# Side-chain preferences of a minibinder against a pentapeptide repeat protein

A phenylalanine in a helix of the target, a pentapeptide repeat-containing protein from Eubacteriales, lay beneath two helices of a 69-residue minibinder. Neighbouring strands and loops, including the target's N-terminal segment, completed the site. No binder was made or assayed, and all structures and binding effects described here were computed.

Target sequence: MIKKIKIQKPKMPINFKECNDAITEILDNEKLEEVIVKDDKIEGIENLCVTLNSCIFSNVIFEYCDFIKIDMTDVIFENCDLSNINFSYSSLYRVEFINCKLTGCNFNDSTLKSVTFKNYLNLIIVFHFLSLGKLQS

Starting binder sequence: DNEELIQNFFQLYVDAIDLTRKKSKTKPPEERKRLESLVKEMKVLFLKFIKTGDEEDFIKAEEIFEEIQ

Here is the predicted structure of the unmutated complex.
Amino acid sequence: MIKKIKIQKPKMPINFKECNDAITEILDNEKLEEVIVKDDKIEGIENLCVTLNSCIFSNVIFEYCDFIKIDMTDVIFENCDLSNINFSYSSLYRVEFINCKLTGCNFNDSTLKSVTFKNYLNLIIVFHFLSLGKLQS
Amino acid sequence: DNEELIQNFFQLYVDAIDLTRKKSKTKPPEERKRLESLVKEMKVLFLKFIKTGDEEDFIKAEEIFEEIQ
């Protein structure tokens, strides 16, 4: 008999501030909190350890971004293009990817807890890039 | 629903990776290799389950997870 695990959904505040310049906010603060980003292009974020907390990204294109060691809690990506983004060494807790393009994404050495993919082809892509890492002395 | 079970199997697999990483910090190389082999077996079962929907592959993966614990 299968023991089902309760997969938690992102926990969102009632109100979000619409963020019109996510790039500047991330560069200045290395984080986004309680914001929604809509119909935007985020490009050129690299060499930062970014934190996302209670964020919604809707119809956003990410280009030339490096999200190594990103920390995400309570995040929703819907209709986003995240192609070729490096999420290695990241921590994702209660994150949803809805109708996202995840081709070429790297999730190696990441920790994923209650992460949902609303397109199981995306789940297969992520699964292939999840690895235990090398357990060498 | 198969989609729900696929999400559950995925969470079981990532939990196994996390647990194995934690345990490997205090284990000798032979035990690390054994745990790694168990996780690889769970990966094979997951890929089979996605393709066929055979719940026995999920049950076998749950048994492997208990062995890792």

Each round applied edits to the best binder so far, the incumbent, and compared the result with it.

## The hydrophobic patch and adjoining strands

For the I17L+I50K variant of the first round, predicted binding strength stayed about the same. In binder helix 1, Leu17 kept the contact with target Leu132 and added Leu130. In helix 2, Lys50 still lay against target Ile124 and also reached Tyr120. These additions brought no evident benefit, and the starting design remained the incumbent.

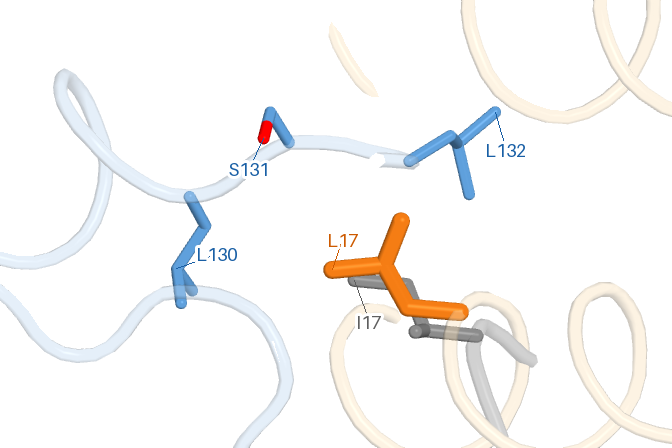
I17L beside target Leu130 and Leu132, with the old side chain in gray, the new one in orange and target residues in blue. Dashes in these pictures mark polar contacts in a single prediction; the description keeps to bonds found in a majority of the models.

Modelling suggested that, upon Q7L+Q11S, the binder lost affinity. Both glutamines of helix 1 had formed hydrogen bonds to the target backbone, Gln7 at Phe117 and Gln11 at Leu112 and Ser114. Leucine's side chain cannot form such bonds, and serine is probably too short to replace them. The variant could not be placed reliably on the target and was discarded.

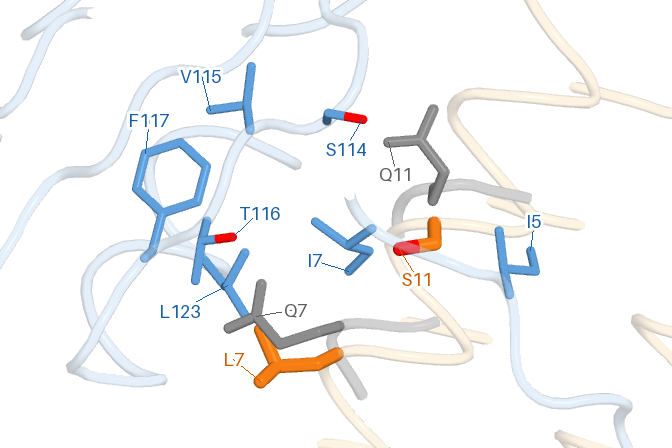
Q7L+Q11S near target Ile5, Ser114, Thr116 and Phe117.

## The N-terminal segment and the helical face

According to the structural model, I17M+E62Q increased binding. Met17 touched target Leu130 as well as Leu132, much as leucine had done. In helix 3, Gln62 preserved the glutamate's hydrogen bond to the backbone of target Lys3 and added one to that of Met1. An amide can donate as well as accept hydrogen bonds, which plausibly suited this exposed backbone. Both edits were carried forward, their separate contributions unresolved.

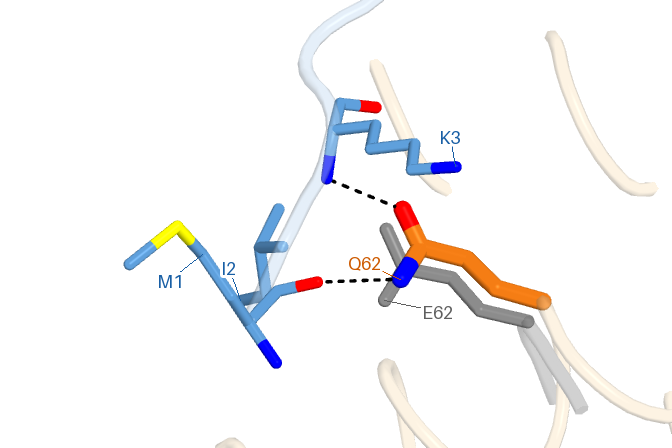
E62Q alongside target Met1, Ile2 and Lys3.

By the model's reckoning, K43W gave a weaker binder than the incumbent. Tryptophan rested against target Phe127, as lysine had, but binder helix 1 lost contacts between Ile6 and Leu123, Phe10 and Leu112, and Tyr13 and Phe127. The bulky ring on helix 2 may have disturbed the seating of the neighbouring helix, and Lys43 was kept.

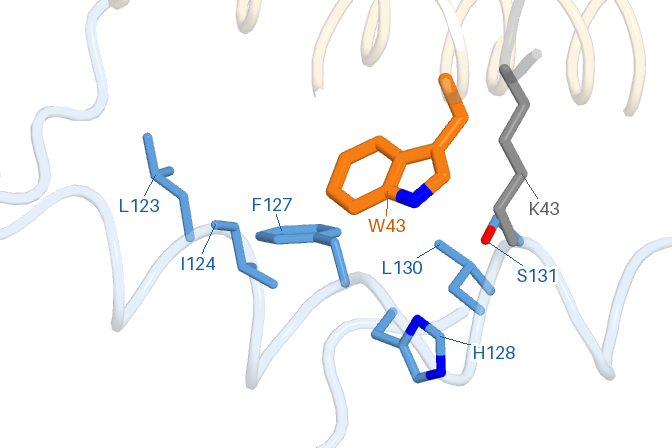
K43W near target Leu123, Ile124 and Phe127.

The I59M+Q62L edits reduced predicted affinity and were not adopted. Met59 extended the isoleucine's contact with target Met1 to Ile2, but Leu62 only grazed Ile2 and Lys3. The loss of the glutamine's backbone hydrogen bonds was the likelier cause.

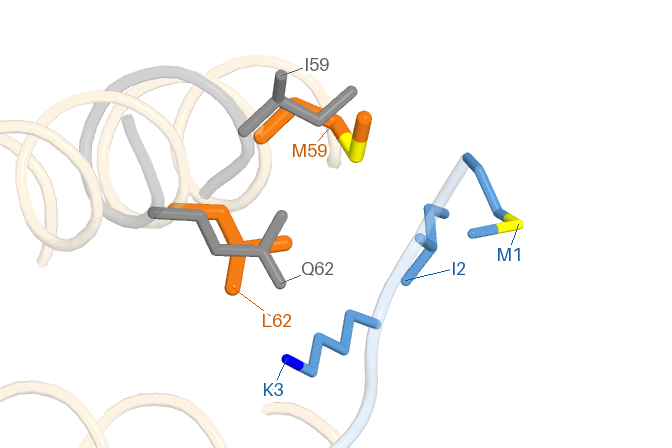
I59M+Q62L beside target Met1, Ile2 and Lys3.

Following Q7N+L47I, the binder was expected to bind more tightly. The shorter Asn7 gave up target Leu123 but retained the contact with Thr116 and the hydrogen bond to the Phe117 backbone. In helix 2, Ile47 touched Phe127 more lightly than leucine had. Elsewhere, binder Glu3 gained target Lys118 and the Asn119 backbone, while binder Arg21 lost its salt bridge to Asp109 and met Leu135. A slight repositioning of helix 1 may have helped, and both edits entered the incumbent.

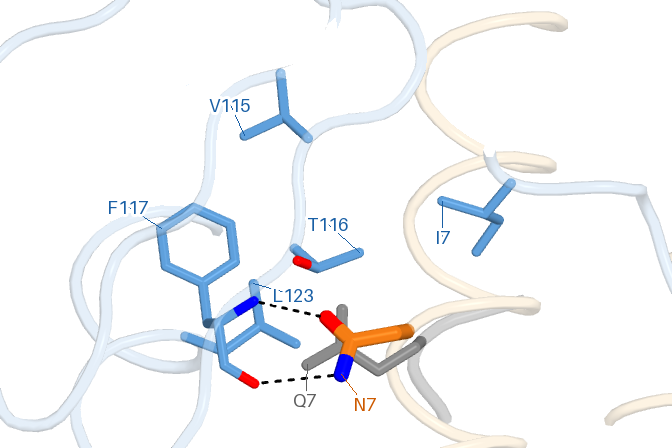
Q7N beside target Thr116, Phe117 and Leu123.

## Polar contacts around the rim

For the D18V+R21K variant, computed binding strength fell. Val18, like the aspartate before it, scarcely met the target near Ser110. Lys21 formed a salt bridge with target Asp109 in place of the arginine's contact with Leu135, and binder Met17 lost Leu130. Restoring a charge pair was therefore not sufficient, and the incumbent stood.

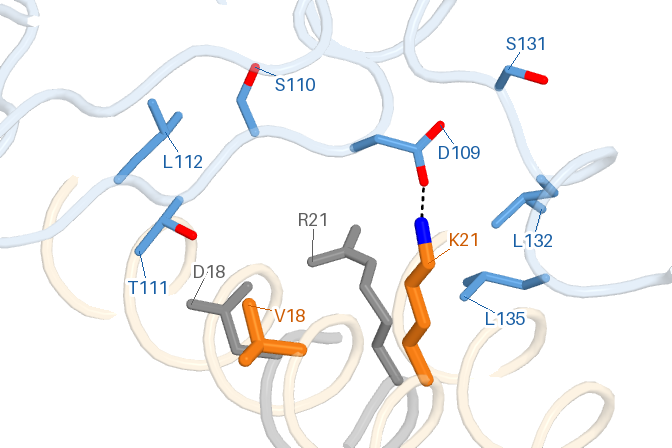
D18V+R21K near target Asp109, Ser110 and Leu135.

Modelling indicated that D18N+I59E also cost affinity. Asn18 remained marginal to the interface, whereas Glu59 kept contact with target Met1 and added a hydrogen bond to its backbone. Binder Ile6 lost target Tyr120, and Arg21 lost Leu135. A charge may have suited Met1 less well than a hydrophobic side chain, but the edits were not separated, and neither was retained.

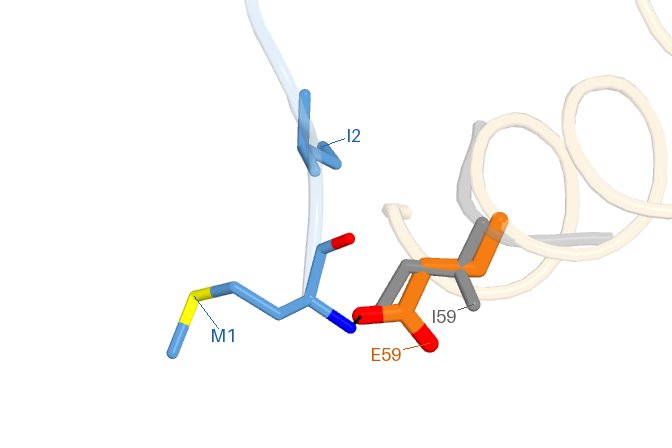
I59E next to target Met1 and Ile2.

In the structural model, N7L+L12V decreased binding and was set aside. Leu7 touched target Thr116 and Leu123 but forfeited the hydrogen bond to Phe117, while the shorter Val12 largely withdrew from Ile5. Binder Glu3 also lost its contacts. Both rounds with leucine at position 7 thus pointed to a preference for an amide, although each included another edit.

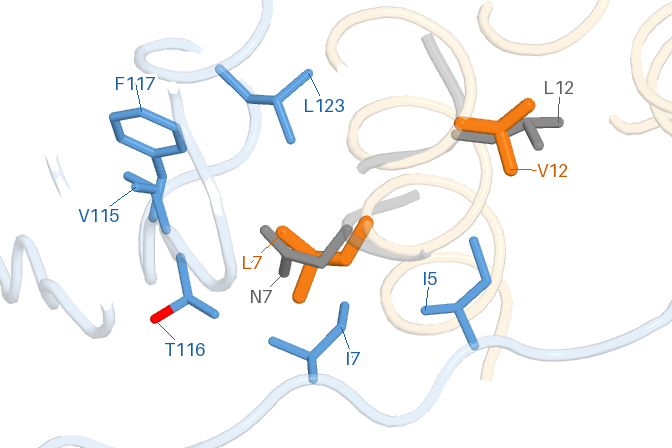
N7L+L12V near target Ile5, Thr116, Phe117 and Leu123.

## The centre of helix 1 and the target's C-terminal loop

The I6F+F10Y variant was reckoned a far weaker binder than the incumbent and was rejected. Binder Phe10 had sat among target Leu112, Phe117, Leu123, Val126, Phe127 and Leu130. Tyr10 lost Leu123, Val126 and Phe127 and reached Leu132, while Phe6 left Tyr120 for Phe117, Leu123 and Val126. The added ring may have competed for this pocket, and the tyrosine hydroxyl was probably ill suited to its nonpolar lining.

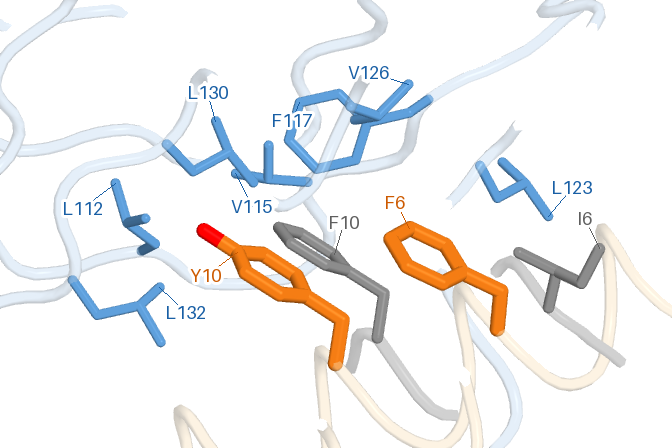
I6F+F10Y among target Leu112, Phe117, Leu123, Val126 and Leu130.

The R21L edit lowered predicted affinity. Leucine met target Lys134 instead of Leu135 and, as in the lysine variant, binder Met17 lost Leu130 while binder Val39 moved from Leu132 to Leu135. Arginine was kept. Its long reach may have suited this loop, although the contacts did not clearly explain its advantage.

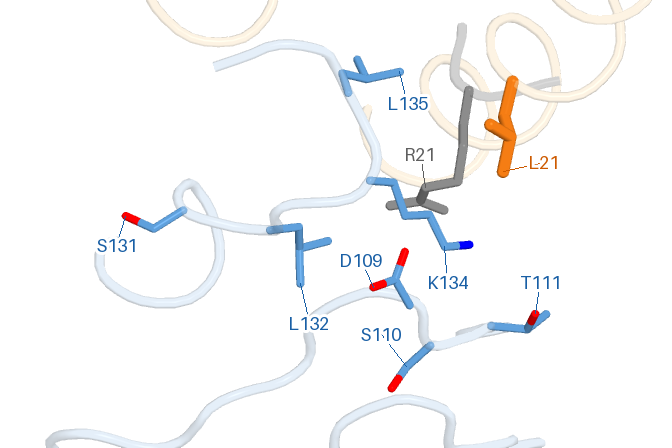
R21L near target Asp109, Lys134 and Leu135.

Following V14A, the binder was predicted to hold the target more tightly, and this variant became the incumbent. Valine had pressed against target Leu112, whereas alanine only brushed Leu112 and Leu132. Binder Met17 shifted from Leu130 to Leu135, and Asp18 regained a hydrogen bond to target Thr111. The smaller side chain may have let helix 1 settle more comfortably, and alanine also favours helical structure more than valine does.

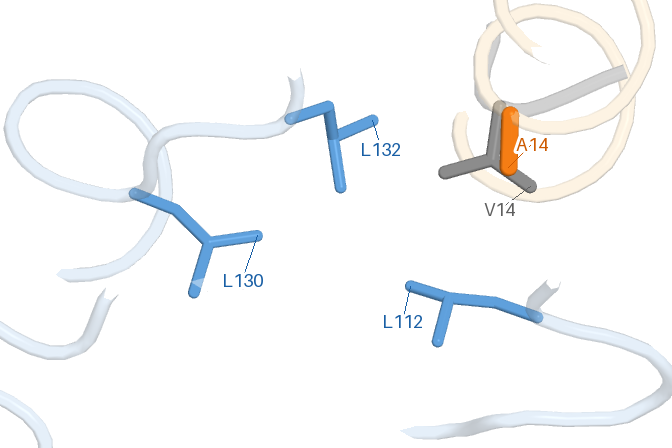
V14A beside target Leu112, Leu130 and Leu132.

For the F10D+I50S variant, predicted binding strength dropped sharply. Phe10 had occupied the hydrophobic pocket, and Ile50 had covered target Ile124 and Phe127. With both made small and polar, no dependable bound arrangement emerged, and the variant was dropped. Burying a charged aspartate among nonpolar residues would be especially costly, though the serine may have contributed.

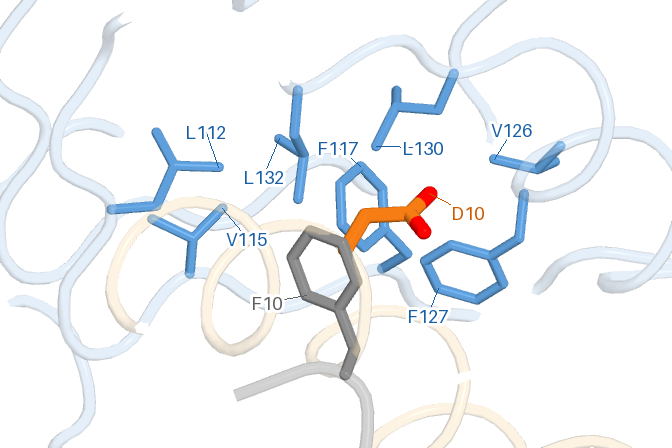
F10D, laid onto the earlier design's pose, among target Leu112, Phe117, Phe127 and Leu130.

Modelling suggested a loss of affinity upon D15S+E36F, and neither edit was kept. Ser15 gave up the aspartate's salt bridge with target Lys113, and binder Asn8 and Leu12 lost side-chain contact with Ile5. In helix 2, Phe36 extended the glutamate's contact with Leu135 to Gln136 and Ser137. Wider coverage of the target's tail apparently did not compensate.

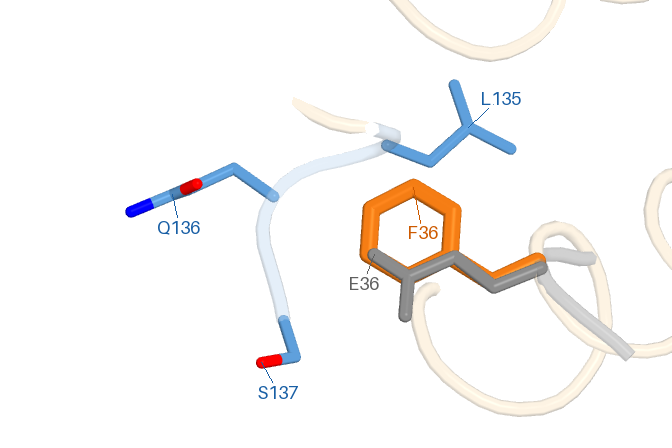
E36F against target Leu135, Gln136 and Ser137.

## Helix 3 against the N-terminal segment

According to the model, Q62H decreased binding, so glutamine remained. Histidine preserved the hydrogen bond to the backbone of target Lys3 but lost both the bond to Met1 and the contact with Ile2. This isolated edit supported the inference that the flexible amide was useful for bridging Met1 and Lys3.

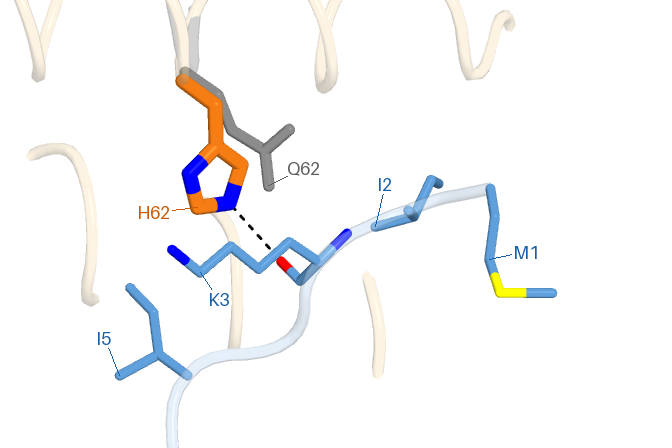
Q62H beside target Met1, Ile2 and Lys3.

By the model's reckoning, F58V yielded a weaker binder than the incumbent. Valine still touched target Ile2, but binder Ile59 lost Met1 and, farther away, Phe10 lost Leu130 and Val39 lost Leu135. The larger ring may have supported the binder's own helical packing as well as the interface, and it was retained.

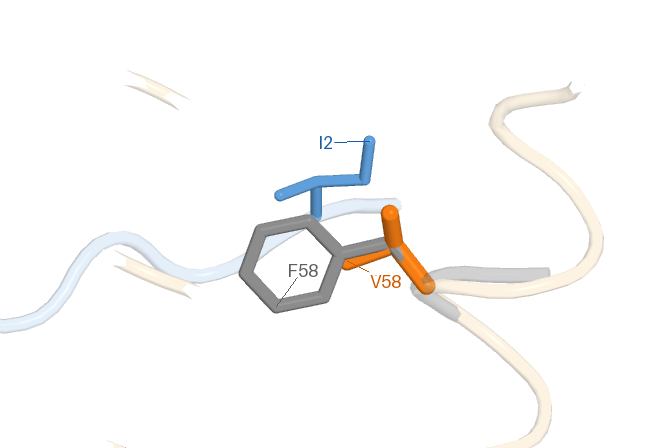
F58V next to target Ile2.

## What the target favoured

The best design was the incumbent established by V14A, carrying Q7N+V14A+I17M+L47I+E62Q. It was predicted to bind far better than the starting design, with a confidently modelled interface.

Final binder sequence: DNEELINNFFQLYADAMDLTRKKSKTKPPEERKRLESLVKEMKVLFIKFIKTGDEEDFIKAQEIFEEIQ

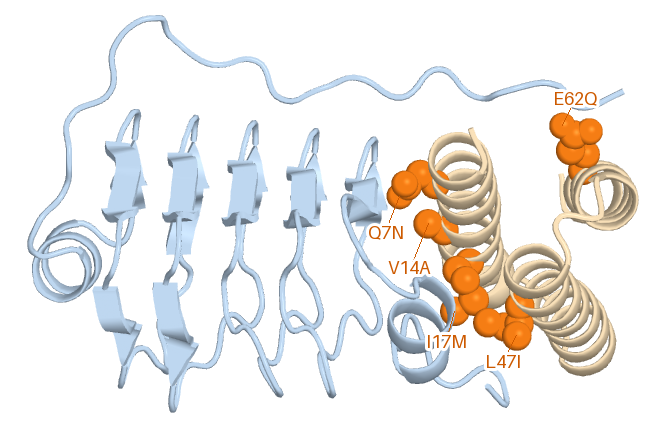
The final complex, with the target in pale blue, the binder in pale orange and side chains that differ from the start as orange spheres.

The predictions favoured a hydrophobic centre in which binder Phe10 sat among target Leu112, Phe117, Phe127, Leu130 and Leu132. Binder Ile6, Phe46, Ile47 and Ile50 surrounded target Phe127, while a small alanine at position 14 accompanied Met17 against the C-terminal loop. Around this centre they favoured amides at binder positions 7, 11 and 62 to engage exposed target backbone. Asp15 paired with target Lys113, Arg21 reached Asp109, and Phe58 and Ile59 covered target Ile2 and Met1.

The predictions argued against polar groups at position 10, added bulk at 6 or 43, leucine in place of the backbone-binding amides, and shorter side chains at 21 or 58, although several of these lessons rested on paired edits. Preserving the central pocket and the backbone hydrogen bonds appeared more valuable than adding contacts at the rim.